An exposed tryptophan near the target's N-terminus, with a proline beside it and a phenylalanine one helical turn away, marked the site covered by this 65-residue minibinder. The target was an HTH arsR-type domain-containing protein from unclassified Bacillota.

Target sequence: MELEPWEYFAFRLLGNPARFQMLRALKQTPMTSREMAKNLELHLGAVSRDVSNMQDAGLLNIEFYNGCRRYSVNEQSLQILARHILDLCQESGET

Starting binder: SLSYEEMSRIMLRPWRRAVRRKKRRRLQRQQQGQEEDDEEAGGANPDQLEAEAILDRYEREERAR

The predicted pose of the binder on its target:
């Protein structure tokens, strides 16, 4: 099955160690970009760009309260990407 | 709930809109004579340029159908 354009872009984003670390951290608790940069010891500018791209690709949700933007993982989108990999495993499933 | 295929198709429009919005803002900055002395983003964002390339290829193939 062909990837949708956004899925292809999302896979490209995931192939980065820092971005994957951000997803792991966000899986534990929603965070702001500043919190992620501090906790992961990453440059805030790079974190901000990465989360913006991941949010565009649908990998993150945004929560607003007290004027703060907090990011959380969009598990449904990750499951869509994972399904493509699993489907590949089943594609020629002659046993 | 929606199938994986339906959920995947739903994501195309918002992603495309976001890619196009960021492209327009980048090009507007260039047209206004700002030469990317970007202390903010450091010039061209490689991931954004790649997203634009992916979208351009997709739209080109759609027109050929």
């Amino acid at each position: 099955m062909e990837l949708e354009p956004w899925e292809y872009f999302a896979f490209r984003l995931l192939g980065n160690p820092a971005r994957f670390q951000m997803l792991r951290a966000l899986k534990q608790t929603p965070m702001t970009s500043r919190e992620m940069a501090k906790n992961l010891e990453l440059h805030l500018g790079a974190v901000s760009r990465d989360v913006s791209n991941m949010q565009d690709a649908g990998l993150l949700n945004i929560e607003f309260y007290n004027g703060c933007r907090r990011y959380s993982v969009n598990e449904q989108s990750l499951q869509i990407l994972a399904r493509h990999i699993l489907d590949l495993c089943q594609e020629s499933g002659e046993t | 709930s929606l199938s994986y295929e339906e959920m995947s198709r739903i994501m195309l429009r918002p992603w495309r809109r976001a890619v196009r919005r960021k492209k327009r803002r980048r090009l507007q900055r260039q047209q206004q004579g700002q030469e990317e002395d970007d202390e903010e983003a450091g010039g061209a964002n490689p991931d954004q340029l790649e997203a634009e390339a992916i979208l351009d290829r997709y739209e080109r193939e759609e027109r050929a159908r």

All structures and outcomes were computed, not measured, and reflect how a structure prediction model judged each interface. Each design was made from and compared with the reference, the best binder up to that point, beginning with the starting sequence.

## Design 1: W15I

W15I ranked far worse than the reference. Trp15, in the binder's first helix, had rested against target Pro5, Trp6 and Phe9; with isoleucine, the binder could not be placed reliably. A smaller, branched side chain probably could not cover this cluster of rings.

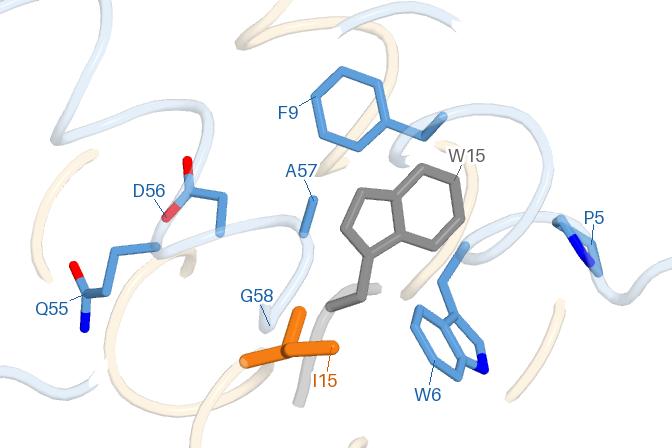
W15I near target Pro5, Trp6 and Phe9, with the old side chain gray, the new one orange and target residues blue. Each close-up shows one of several predicted models, with close polar atoms joined by dashes; the text follows the consensus of the predictions, so the two can differ.

## Design 2: N45S

Predicted binding was essentially unchanged by N45S, which was not kept. Asn45, in the binder's loop, only grazed target Arg49 and Asn53, and serine still brushed Arg49, so there was apparently little to lose.

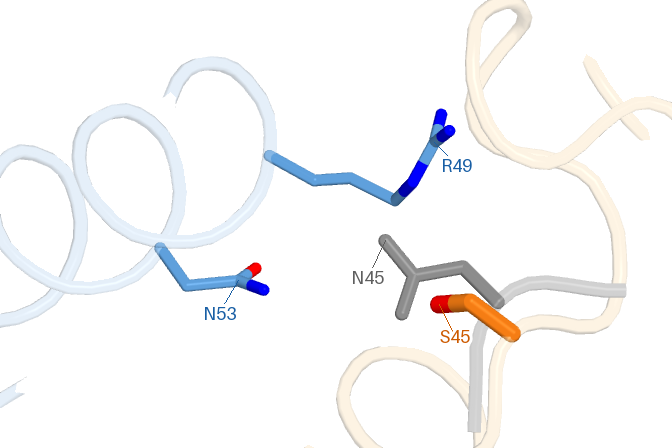
N45S beside target Arg49 and Asn53.

## Design 3: E50A

E50A was predicted to be advantageous and gave the new reference. Glu50, in the binder's second helix, had formed a salt bridge with target Arg12. Alanine still touched that arginine, while binder Asp47 took over the salt bridge. Removing one carboxylate may have freed Arg12 to pair with a better-placed one.

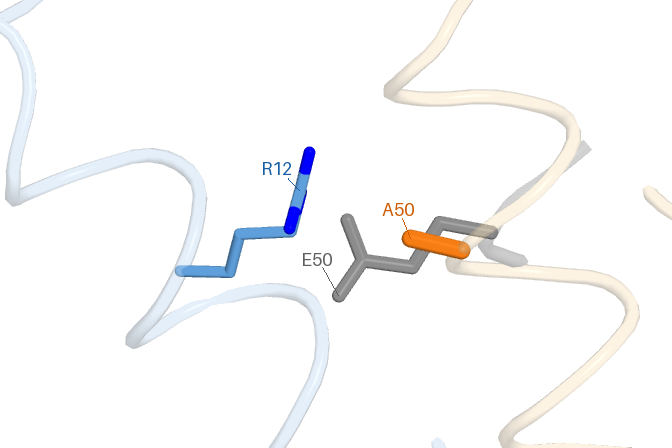
E50A beside target Arg12.

## Design 4: A18G

A18G was computed to be unfavorable. Binder Ala18 had leaned on target Asp56, which glycine scarcely reached. Losing the methyl group probably cost both packing and stability in the first helix, despite a new hydrogen bond between binder Ser8 and target Trp6.

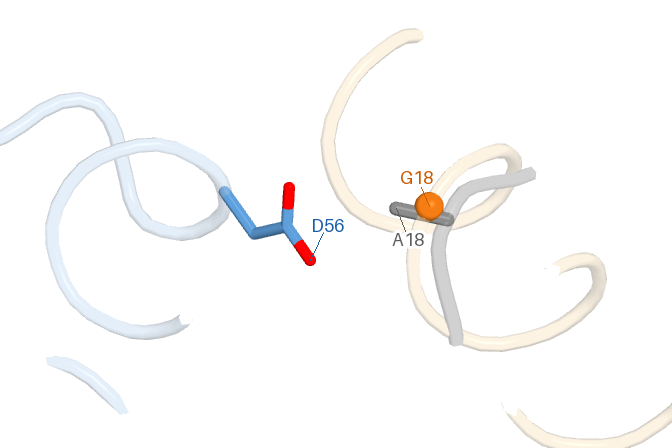
A18G next to target Asp56.

## Design 5: M7I, D47N and I54L

Together, M7I, D47N and I54L were predicted to weaken binding greatly. Binder Met7 had contacted target Gln76 and Ile80, Asp47 had paired with target Arg12 and Arg19, and Ile54 had covered target Pro5, Tyr8 and Phe9. Losing the charge at position 47 was a plausible cause, but no dependable complex emerged and no substitution was tested alone.

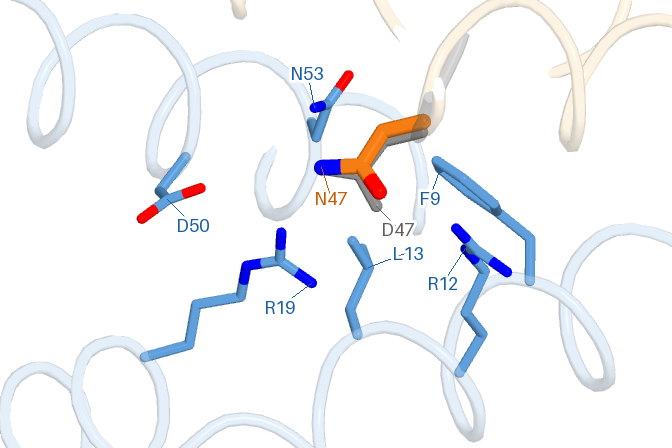
D47N, laid onto the earlier design's pose, near target Phe9, Arg12, Leu13 and Arg19.

## Design 6: Y4F

Y4F was predicted to be tolerated, without displacing the reference. Early in the binder's first helix, phenylalanine retained tyrosine's contacts with target Ile80 and Arg83 and also reached His84. The hydroxyl therefore seemed dispensable.

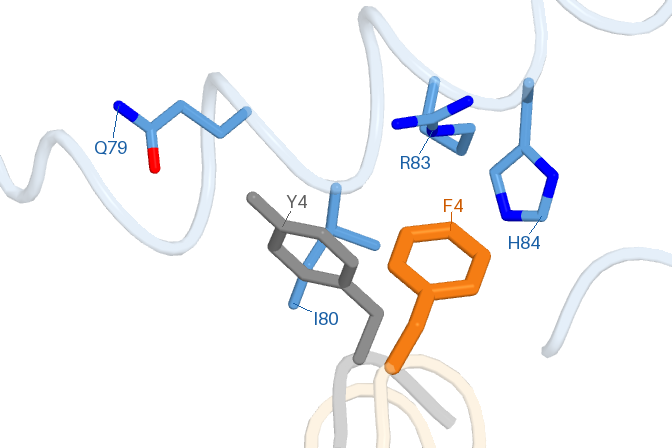
Y4F near target Ile80, Arg83 and His84.

## Design 7: Y4H, L12I and W15T

The combination of Y4H, L12I and W15T ranked far worse. Binder Tyr4 had lain against target Ile80 and Arg83, Leu12 against target Pro5, and Trp15 across the ring cluster. The variant's placement was uncertain. Loss of the aromatic side chain at 15 would echo W15I, though the other substitutions may have contributed.

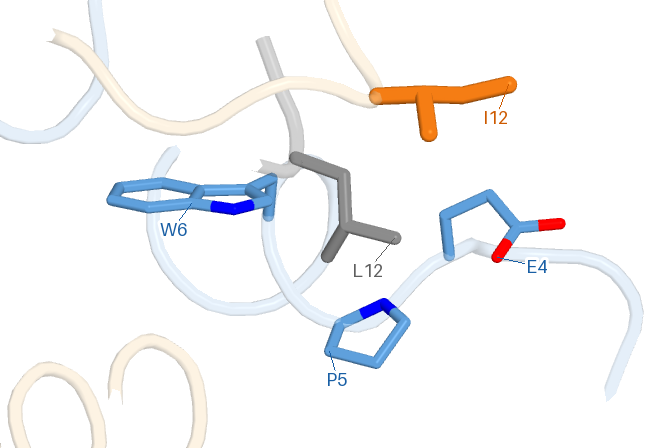
L12I near target Glu4, Pro5 and Trp6.

## Design 8: A51Y

With A51Y, predicted binding was sharply reduced. Ala51 had sat against target Phe9, and tyrosine left no trustworthy binding arrangement. The binder's second helix probably approached too closely here to accommodate a bulky ring.

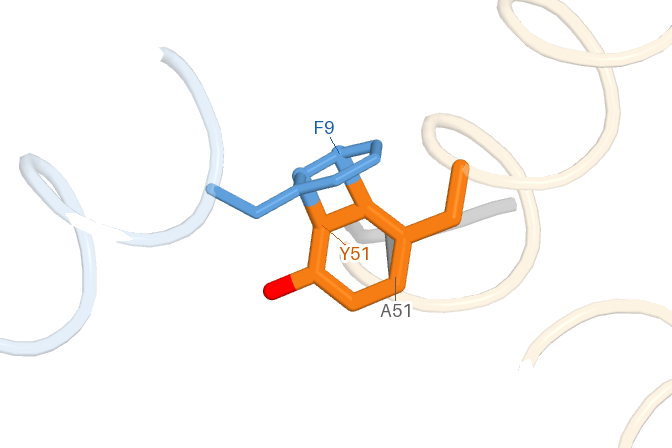
A51Y beside target Phe9.

## Design 9: K22S

K22S was predicted to be damaging. From the binder's first helix, Lys22 had made a hydrogen bond to target Ser52 and a salt bridge with Asp56. The new complex was uncertain, but short, neutral serine was unlikely to replace those interactions.

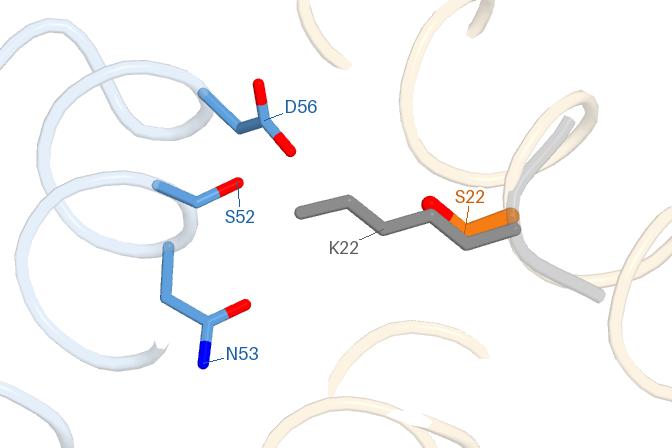
K22S near target Ser52, Asn53 and Asp56.

## Design 10: K22I

K22I ranked worse than the reference and yielded no reliable placement. Isoleucine offered hydrophobic bulk but no polar group for target Ser52 or Asp56. Taken with K22S, this suggested that lysine's reach and charged tip mattered.

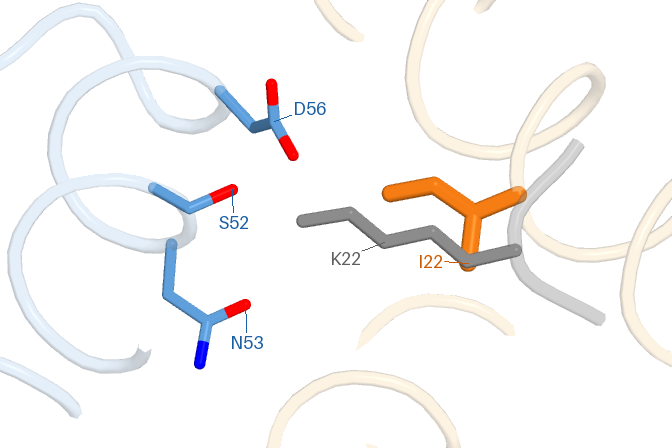
K22I near target Ser52, Asn53 and Asp56.

## Design 11: S8K, N45Y and Y58V

S8K, N45Y and Y58V were jointly computed to be unfavorable. Binder position 8 traded hydrogen bonds with target Trp6 and Glu7 for a salt bridge with Glu4. Position 45 lost contact with target Arg49, while Val58 still met target Pro5. Binder Leu2 and Tyr4 gained hydrogen bonds, but Trp15 separated from target Phe9. The losses apparently outweighed the gains, though no single substitution could be blamed.

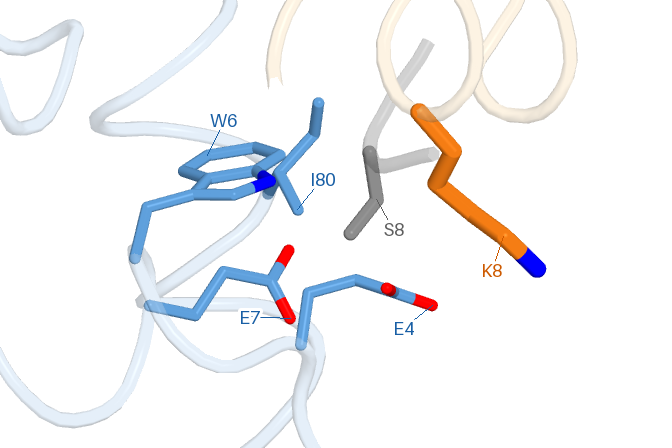
S8K among target Glu4, Trp6, Glu7 and Ile80.

## Design 12: E39A

E39A ranked about level with the reference and was not carried forward. The backbone of binder Glu39 had hydrogen-bonded to target Arg49, whereas alanine made no lasting contact. That loop interaction seemed to contribute little.

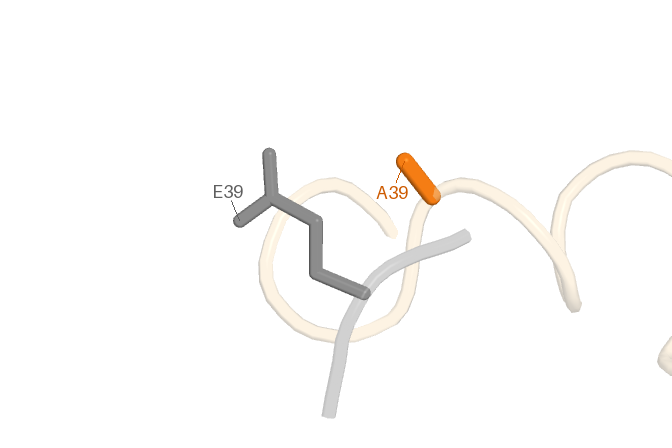
E39A, with the old binder laid onto the new pose and no target residue close enough to draw.

## Design 13: M11Y

M11Y was predicted to strengthen binding, and this design became the reference. In the binder's first helix, Met11 had touched target Trp6 and Gly58. Tyrosine preserved those contacts, extended to target Ser77 and Ile80, and hydrogen-bonded to Asn74 and Gln76. A ring tipped with a hydroxyl appeared well suited to this partly hydrophobic, partly polar surface.

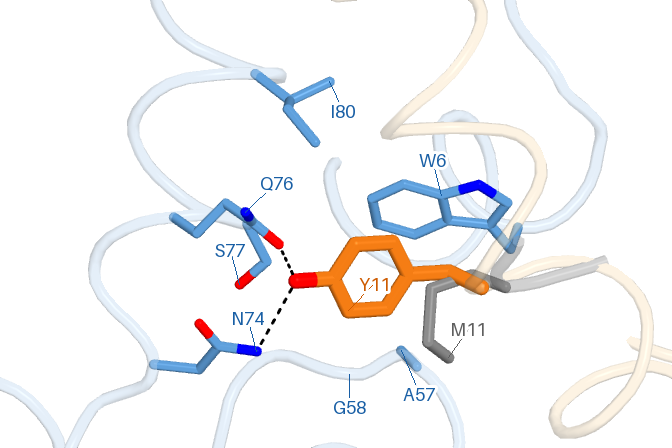
M11Y among target Trp6, Gly58, Asn74, Gln76, Ser77 and Ile80.

## Design 14: Y4D, W15F and N45D

Combining Y4D, W15F and N45D improved predicted binding, and all three entered the reference. Binder Asp4 gave up tyrosine's contacts with target Ile80 and Arg83. Phe15 no longer reached target Asp56 but still covered Pro5, Trp6 and Phe9. Asp45 settled against target Arg49 and hydrogen-bonded to Asn53, plausibly helped by the nearby positive charge. The individual contributions could not be separated.

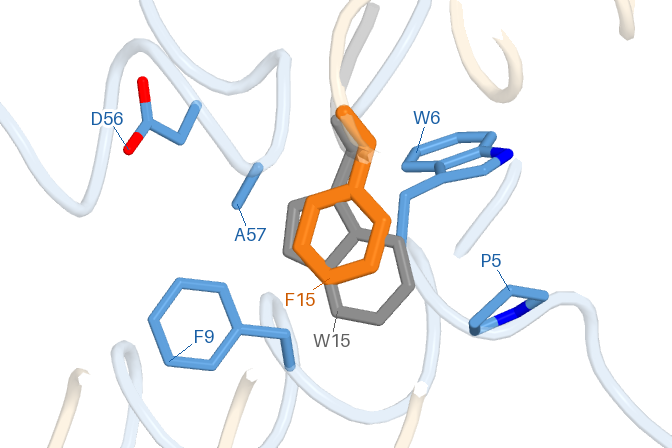
W15F near target Pro5, Trp6, Phe9 and Asp56.

## Design 15: Y11I

Y11I ranked worse, so tyrosine stayed. Isoleucine kept contact with target Trp6 and Gly58 but lost the packing against Gln76, Ser77 and Ile80 and the hydrogen bonds to Asn74 and Gln76. New hydrogen bonds from the binder's N-terminal residues to target Gln76 apparently did not compensate.

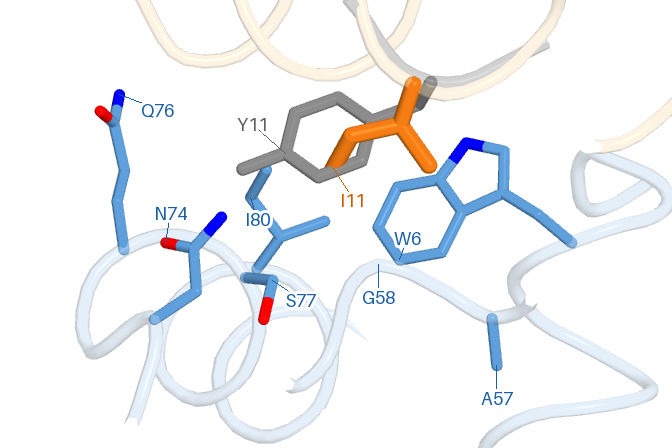
Y11I among target Trp6, Gly58, Asn74, Gln76, Ser77 and Ile80.

## Design 16: E61R

E61R was computed to be roughly neutral and was not retained. Glu61, in the binder's second helix, had sat near the like charge of target Glu2, and arginine formed a salt bridge there. The contacts alone did not explain why this brought no gain.

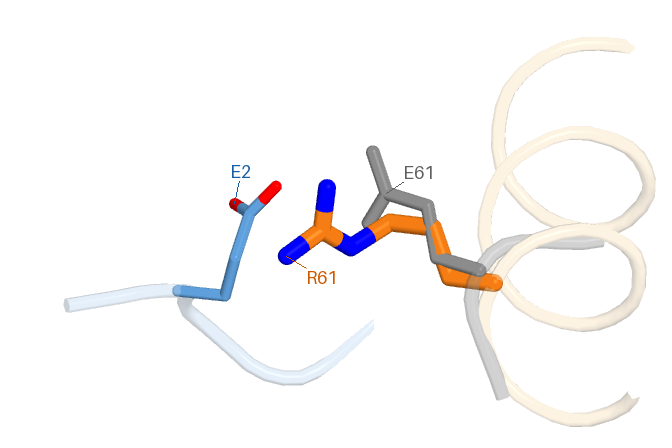
E61R beside target Glu2.

## The resulting binder

Design 14 was the best overall, carrying Y4D, M11Y, W15F, N45D and E50A. It ranked far better than the starting binder, and its interface was predicted with confidence.

Final binder: SLSDEEMSRIYLRPFRRAVRRKKRRRLQRQQQGQEEDDEEAGGADPDQLAAEAILDRYEREERAR

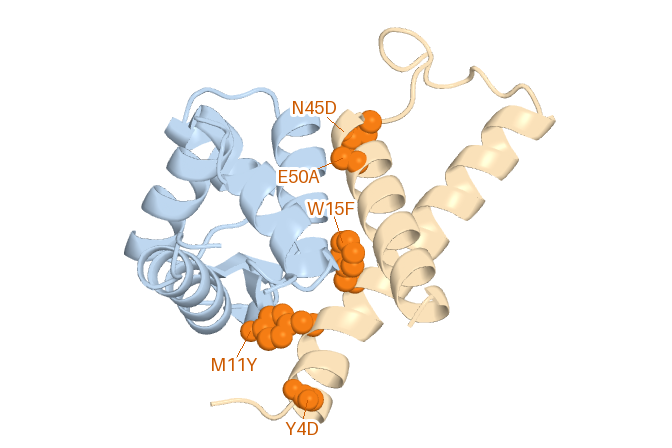
The whole final complex, with the target pale blue, the binder pale orange and side chains that differ from the start as orange spheres.

## What the target wanted

Along the binder's first helix, the predictions favored an aromatic ring at position 15 over target Pro5, Trp6 and Phe9, with phenylalanine sufficient in the final combination. They also favored tyrosine at 11, reaching target Asn74 and Gln76, alanine at 18 against target Asp56, and lysine at 22 for target Ser52 and Asp56.

Along the second helix, they favored alanine at 50 and 51, beside target Arg12 and Phe9 respectively. The best design also placed Asp47 by target Arg12 and Arg19, hydrophobic Ile54 on target Pro5, Tyr8 and Phe9, and loop Asp45 by target Arg49 and Asn53, although support for these came only from contacts and combined substitutions.

The choices to avoid, according to the predictions, were isoleucine in place of the rings at 11 or 15, glycine at 18, loss of the lysine at 22, and a bulky ring at 51.